Student: The target is the bacterial large ribosomal subunit protein bL21: MYAVIRSGGKQYRVSEGDVLRVEKLPAEVGETVQFDDVLMVGSGSEVKIGTPHVEGGSVKAEVLEQDRHRKVEVTKFKRRQGYRRHHGHRQPYTQVKITGISAG

The starting minibinder is: DEVREFLERFRRALERYESFSEEIRERFIRAFEVLIKDFPEYREYFETAVTVLEFVEDAEEFLRVISAFAKDLAKEIPERIREFMRLIEEALQ

Predicted starting complex, target first:
Amino acid sequence: MYAVIRSGGKQYRVSEGDVLRVEKLPAEVGETVQFDDVLMVGSGSEVKIGTPHVEGGSVKAEVLEQDRHRKVEVTKFKRRQGYRRHHGHRQPYTQVKITGISAG
Amino acid sequence: DEVREFLERFRRALERYESFSEEIRERFIRAFEVLIKDFPEYREYFETAVTVLEFVEDAEEFLRVISAFAKDLAKEIPERIREFMRLIEEALQ
Repeated sequence: MYAVIRSGGKQYRVSEGDVLRVEKLPAEVGETVQFDDVLMVGSGSEVKIGTPHVEGGSVKAEVLEQDRHRKVEVTKFKRRQGYRRHHGHRQPYTQVKITGISAG
Repeated sequence: DEVREFLERFRRALERYESFSEEIRERFIRAFEVLIKDFPEYREYFETAVTVLEFVEDAEEFLRVISAFAKDLAKEIPERIREFMRLIEEALQ
């Protein structure tokens, strides 16, 4: 069983057992989260497509990792002029494992 | 009925493909984009289809997706189902 979900303005194709990074979610590591914005669910020979959402469709996942803001270090210019440093750019993410898919 | 006959023709046409091609995907996405332009009040229906088609991996899945959408469209905007079927058949050319 697999699904296409929308989360954080992005879309993902997922199957049970998949591990993937999604746009950051407000959840703790080890917590179960639920994605309710389901665009499609496929199971064997059947497909349900959202109009625009699959009614009752849901995807459950376990949070494996929350992205932390990484410290950016400037080490090359300590003795020379031109020292410039800004906060590191990072792409916030939550890593999840898909634990269940329901077509509703 | 017309939708069932269309889906049987569509299935037979797809059986000729060994793998799903980007050309076929692009043809169908263009068909849905025409429908968005012609029927903007149903934009969400057609945008969901375009999004889902980006994730289709083979011809059997493609048939199932188009079949599900055709059935929903026939229910929601029955006056446009014939235009939908025509555009999809043209994309199979």

Tutor: All the structures and effects discussed here are computed predictions, and none has been checked by experiment.

Student: What do E61D and F69Y do? In helix 4 of the binder, Glu61 hydrogen-bonds to target Tyr2 and forms a salt bridge with target Arg13, while Phe69 grazes target Ile49.

Tutor: The pair is predicted to be tolerated, with no real change, so the starting design remains the reference against which variants are judged. The shorter Asp61 keeps Tyr2 but loses the salt bridge, and Tyr69 sits more firmly against Ile49. The loss and gain may cancel.

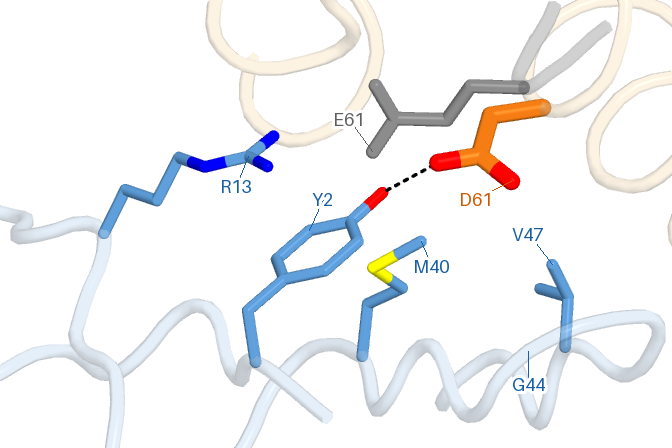
E61D near target Tyr2 and Arg13, with the old side chain gray, the new one orange and target residues blue. In every panel, a dashed line is a polar contact in that particular model; the text counts only contacts that most of the models share.

Student: And E44D with V52I, in helix 3? Glu44 rests on target Pro52, and Val52 on target Leu39 and Met40.

Tutor: Predicted affinity is about the same, and neither substitution is kept. Asp44 still meets the proline, while Ile52 retains both partners and also reaches target Ile49. This hydrophobic patch seems to have room for an extra carbon without rewarding it.

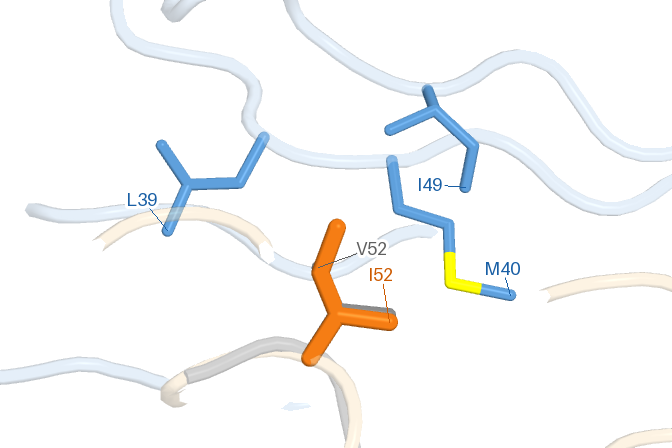
V52I beside target Leu39, Met40 and Ile49.

Student: What about T48S and E57D? Thr48 in helix 3 lies against target Gly50, and Glu57, in the following loop, touches target Arg13 and pairs with its charge.

Tutor: This variant comes out behind in the prediction. Ser48 contacts target Pro52 instead, and Asp57 keeps the salt bridge but no longer packs against the arginine. Binder Val65 also leaves target Ile49. Each side chain loses a carbon, so a looser fit is plausible, though either could be responsible.

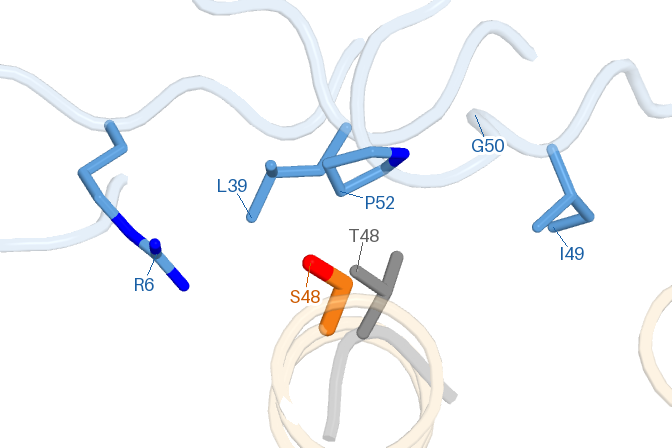
T48S among target Leu39, Gly50 and Pro52.

Student: Suppose T48R replaces that threonine against target Gly50, and V52A replaces the valine against target Leu39 and Met40.

Tutor: Together they are predicted to impair binding. Arg48 gains a salt bridge to target Asp37 and hydrogen bonds to the target backbone at Val38 and Pro52, but it approaches the like charge of target Arg6. Ala52 holds only Met40. Repulsion or thinner hydrophobic packing may outweigh the new polar contacts.

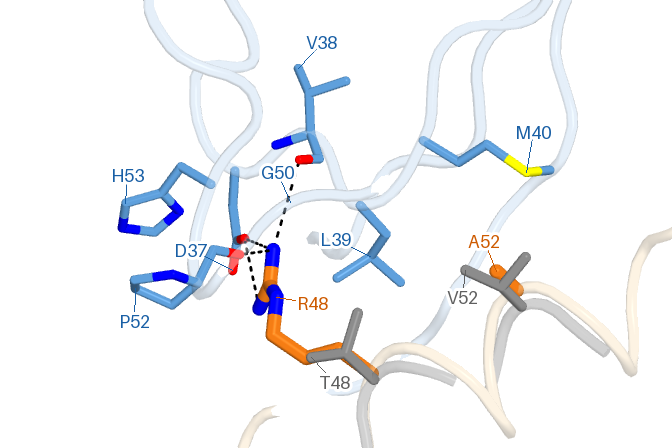
T48R and V52A near target Asp37, Val38, Leu39, Met40 and Pro52.

Student: How do F55I and R64H fare? Phe55 in helix 3 covers target Val4, Gln11, Tyr12 and Arg13, with a backbone hydrogen bond to Arg13. Arg64 in helix 4 touches target Ser45 and Val47 and bonds to the Ser45 backbone.

Tutor: The modelled interface deteriorates. Ile55 keeps the same neighbors, but the backbone bond disappears, as does the bond from binder Glu61 to target Tyr2. His64 bonds to the backbone of target Gly44 instead. A branched side chain may fit these strands less well than a flat ring, although His64 could contribute.

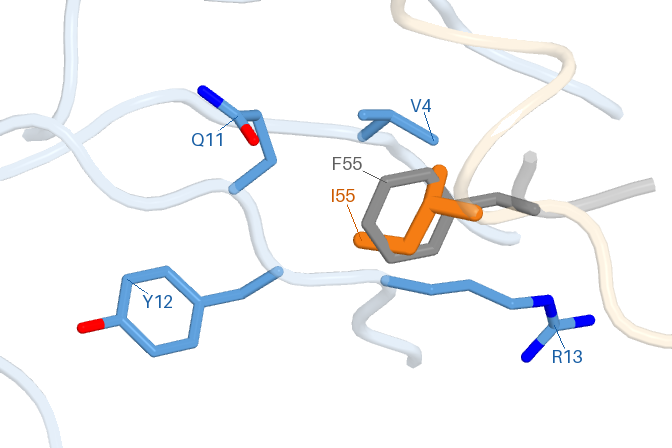
F55I against target Val4, Gln11, Tyr12 and Arg13.

Student: What happens with F20L and E44A? Phe20 is in a binder loop with no lasting target contact, and Glu44 leans on target Pro52.

Tutor: This variant comes out ahead in the prediction and becomes the reference. Ala44 still touches the proline, and Leu20 stays off the target. Nearby, binder Tyr45 gains a hydrogen bond to the backbone of target Thr51, Glu47 pairs with target Arg6, and Thr48 reaches target Leu39. Trimming the glutamate may let helix 3 settle differently, but Leu20 could also act through the binder's fold.

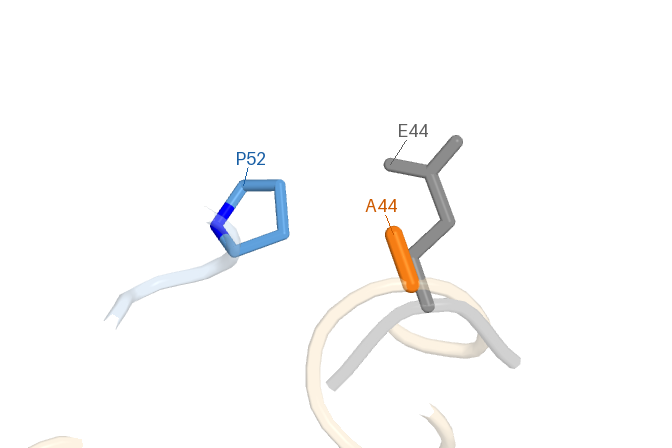
E44A next to target Pro52.

Student: Take T48N with F55Y. Thr48 now touches target Leu39, Gly50 and Pro52 and bonds to the Pro52 backbone, while Phe55 spans target Val4 and Gln11 through Arg13.

Tutor: Predicted affinity is lower. Asn48 bonds to the backbone of both Gly50 and Pro52, but packs only against Leu39. Tyr55 keeps the backbone bond to Arg13 while losing its packing on Tyr12 and Arg13, and binder Tyr45 loses its hydrogen bond. The added polar groups seem a poor exchange for close packing.

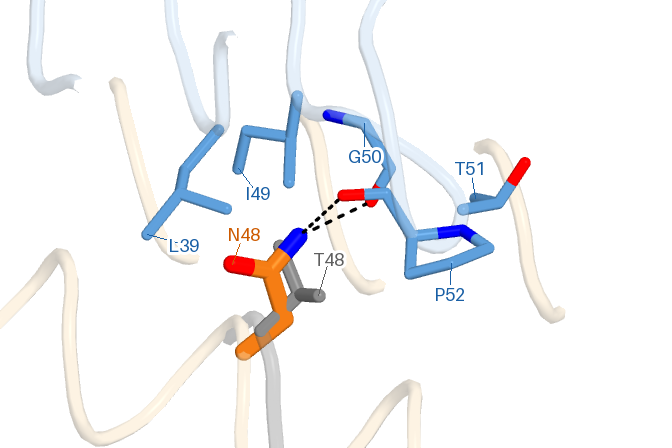
T48N near target Leu39, Gly50 and Pro52.

Student: And T48I with F55N, replacing the same threonine by target Pro52 and the ring over target Val4 and Tyr12?

Tutor: That is predicted to be severely damaging, and the binder has no reliable placement from which to read contacts. Isoleucine lacks threonine's hydroxyl and asparagine lacks the broad nonpolar ring, so either could remove an anchor.

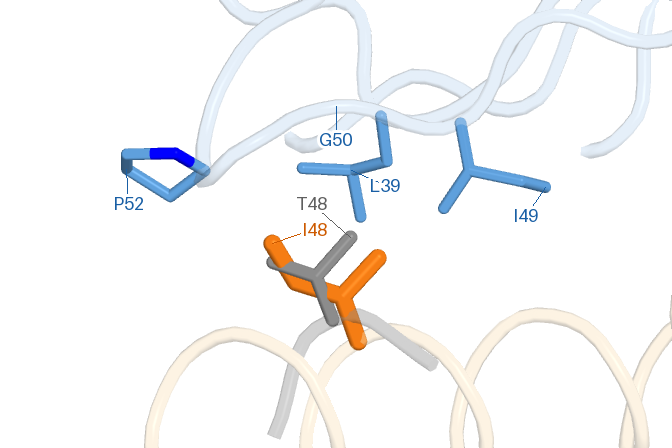
T48I with target Leu39, Ile49, Gly50 and Pro52.

Student: What of Y45D and V52L? Tyr45 in helix 3 lies on target Thr51 and Pro52 and bonds to the Thr51 backbone. Val52 sits on target Leu39 and Met40.

Tutor: The modelled interface deteriorates sharply. Leu52 adds contacts with target Val4 and Ile49, but Asp45 makes no sustained contact at all. Binder Ala44 also leaves target Pro52, and the salt bridge from Glu47 to target Arg6 goes. Losing the tyrosine probably loosens this end of the helix, though the bulkier leucine may also displace it.

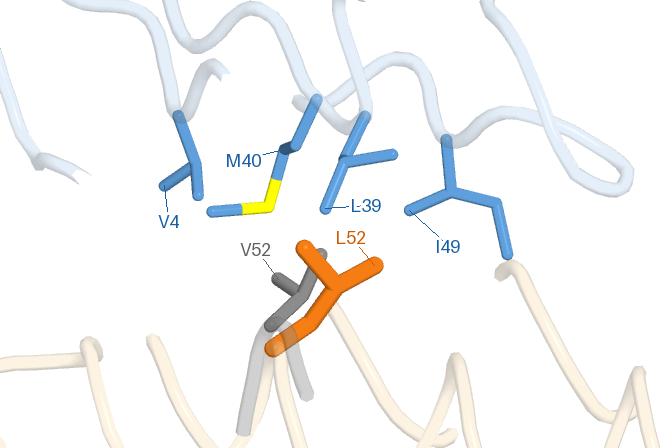
V52L among target Val4, Leu39, Met40 and Ile49.

Student: How about E61Y and R64Q? Glu61 engages target Tyr2 and Arg13, and Arg64 at this stage just rests on target Ser45.

Tutor: Predicted affinity is far lower, and the docking is too uncertain to interpret. Lost charge alone seems an incomplete explanation, since Asp61 gives up the salt bridge without an overall penalty. Tyrosine may be too bulky here, but the effect of Gln64 cannot be separated out.

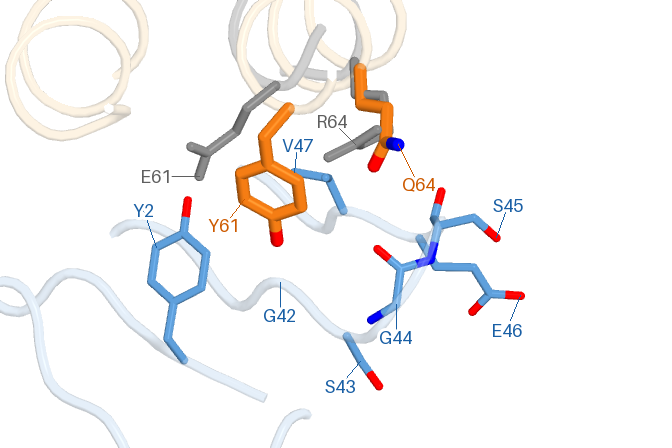
E61Y and R64Q near target Tyr2, Gly44, Ser45 and Val47.

Student: What follows from R64N and L87I? Arg64 touches target Ser45, while Leu87 in helix 5 has no persistent target contact.

Tutor: The pair is predicted to improve binding, and this variant becomes the reference. Asn64 keeps Ser45 and bonds to the backbone of target Gly44, while Ile87 stays out of the interface. Binder Tyr45 and Ala68 gain target Ile49, although Tyr45 loses its hydrogen bond and, like Ala44, its contact with target Pro52. A short amide may suit the target's loop. Still, His64 makes the same Gly44 bond in a variant that falls behind, and Ile87 may share the credit.

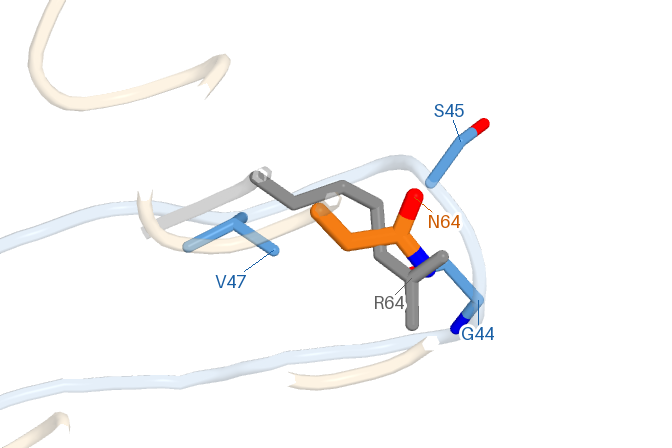
R64N beside target Gly44, Ser45 and Val47.

Student: And K37R with E54R? Neither Lys37 in helix 2 nor Glu54 in helix 3 holds on to the target.

Tutor: They are predicted to impair binding. Neither arginine engages the target, and the small gains and losses in packing elsewhere do not explain the result. The added positive charge might be unfavorable near target Arg6 and Arg13, but that is speculation.

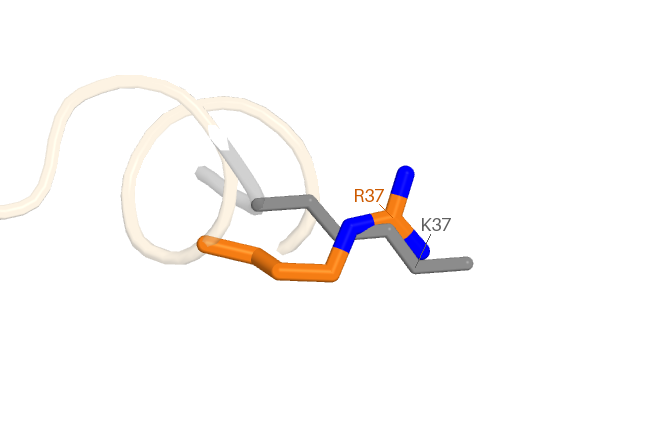
K37R, with no target residue close enough to draw.

Student: Consider F55D and F69M. Phe55 covers target Val4 and Gln11 through Arg13, and Phe69 only brushes target Ile49.

Tutor: This variant comes out far behind in the prediction. Met69 packs against Ile49, but Asp55 retains only a glancing contact with Arg13. Binder Val52 loses target Leu39, and Thr48 loses target Gly50. A negative charge near the arginine apparently cannot replace the ring's surface.

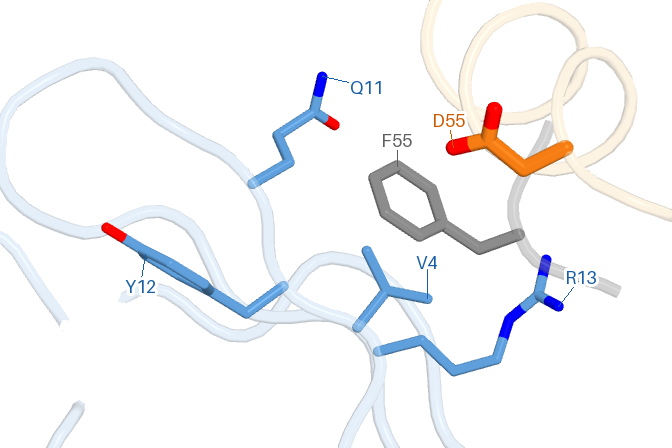
F55D facing target Val4, Gln11, Tyr12 and Arg13.

Student: What if F55L replaces that ring over the target's strands, and E57D replaces the glutamate paired with target Arg13?

Tutor: Predicted affinity drops steeply. Asp57 keeps both its packing and its salt bridge, whereas Leu55 touches only target Val4 and Gln11 and loses the backbone bond. Binder Thr48 and Val52 again lose contacts. Hydrophobicity alone seems insufficient at position 55, although Asp57 appears in another weaker variant and may contribute.

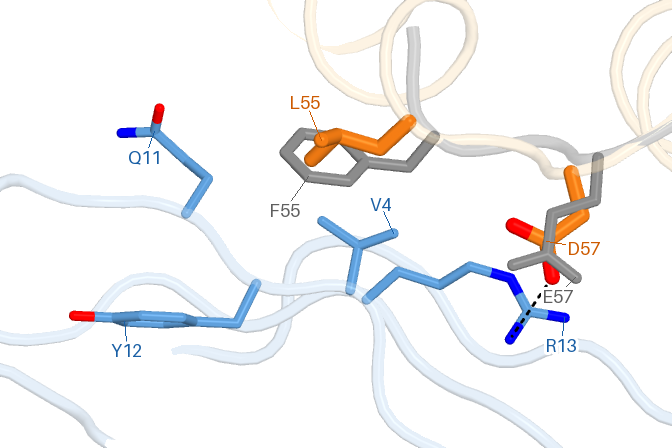
F55L and E57D near target Val4, Gln11, Tyr12 and Arg13.

Student: How does V52H do with F69V? Val52 meets target Leu39 and Met40, and Phe69 skims target Ile49.

Tutor: The combination is predicted to be very damaging, leaving no trustworthy bound arrangement. A polar ring probably fits badly against those hydrophobic residues, and shrinking Phe69 could also disturb the binder's own packing.

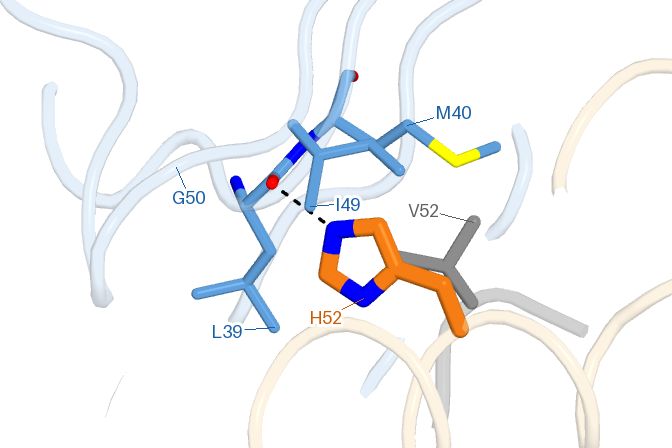
V52H near target Leu39, Met40 and Ile49.

Student: And V52Y with D72W? Val52 has the same partners, and Asp72 in helix 4 makes only faint contact with target Ile49.

Tutor: Binding is predicted to be greatly impaired, and the binder's position is unresolved. Tyrosine may overfill a site that accepts isoleucine, though the large tryptophan could interfere as well.

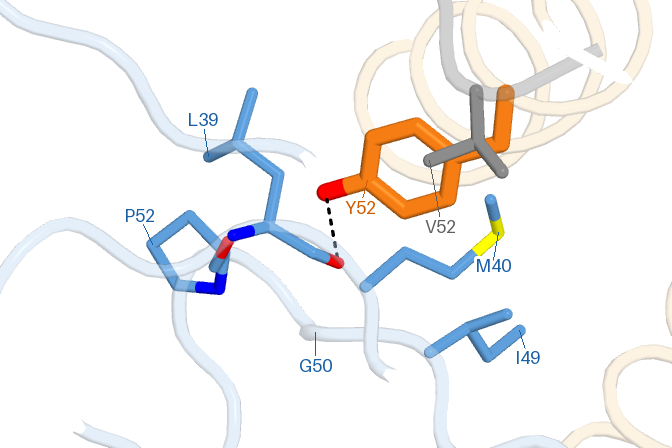
V52Y near target Leu39, Met40, Ile49 and Gly50.

Student: Which design is best overall?

Tutor: The one carrying F20L, E44A, R64N and L87I. It comes out far ahead of the start in the prediction, with a confidently modelled interface. Its sequence is: DEVREFLERFRRALERYESLSEEIRERFIRAFEVLIKDFPEYRAYFETAVTVLEFVEDAEEFLNVISAFAKDLAKEIPERIREFMRIIEEALQ

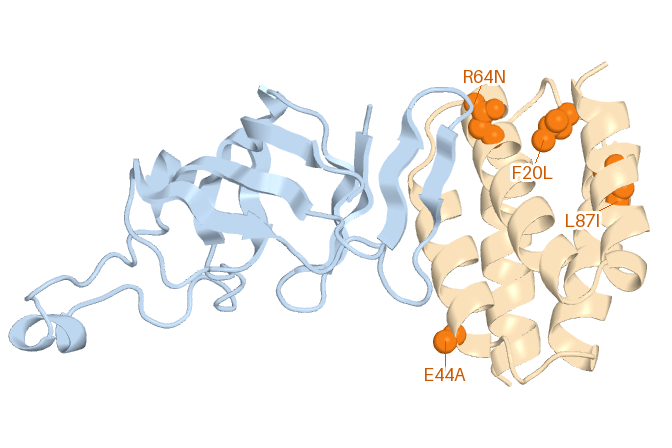
The final complex, with the target pale blue, the binder pale orange and the changed side chains as orange spheres.

Student: What does this target want from a binder?

Tutor: The predictions favor close packing along helix 3: phenylalanine at 55 over target Val4 and Gln11 through Arg13, valine or isoleucine at 52 on target Leu39 and Met40, threonine at 48 against target Gly50, and tyrosine at 45 on target Ile49 and Thr51. Alongside these, they favor Glu57 and Glu61 paired with target Arg13, Asn64 at the target's Gly44 loop, and the small Ala68 against target Val47 and Ile49.

They disfavor replacing Phe55, even with another hydrophobic residue, along with rings at 52 or 61, aspartate at 45, and trading Thr48's fit for extra polar bonds. Because the substitutions come in pairs, these preferences are inferences, firmest at Phe55, where every replacement belongs to a variant with lower predicted affinity.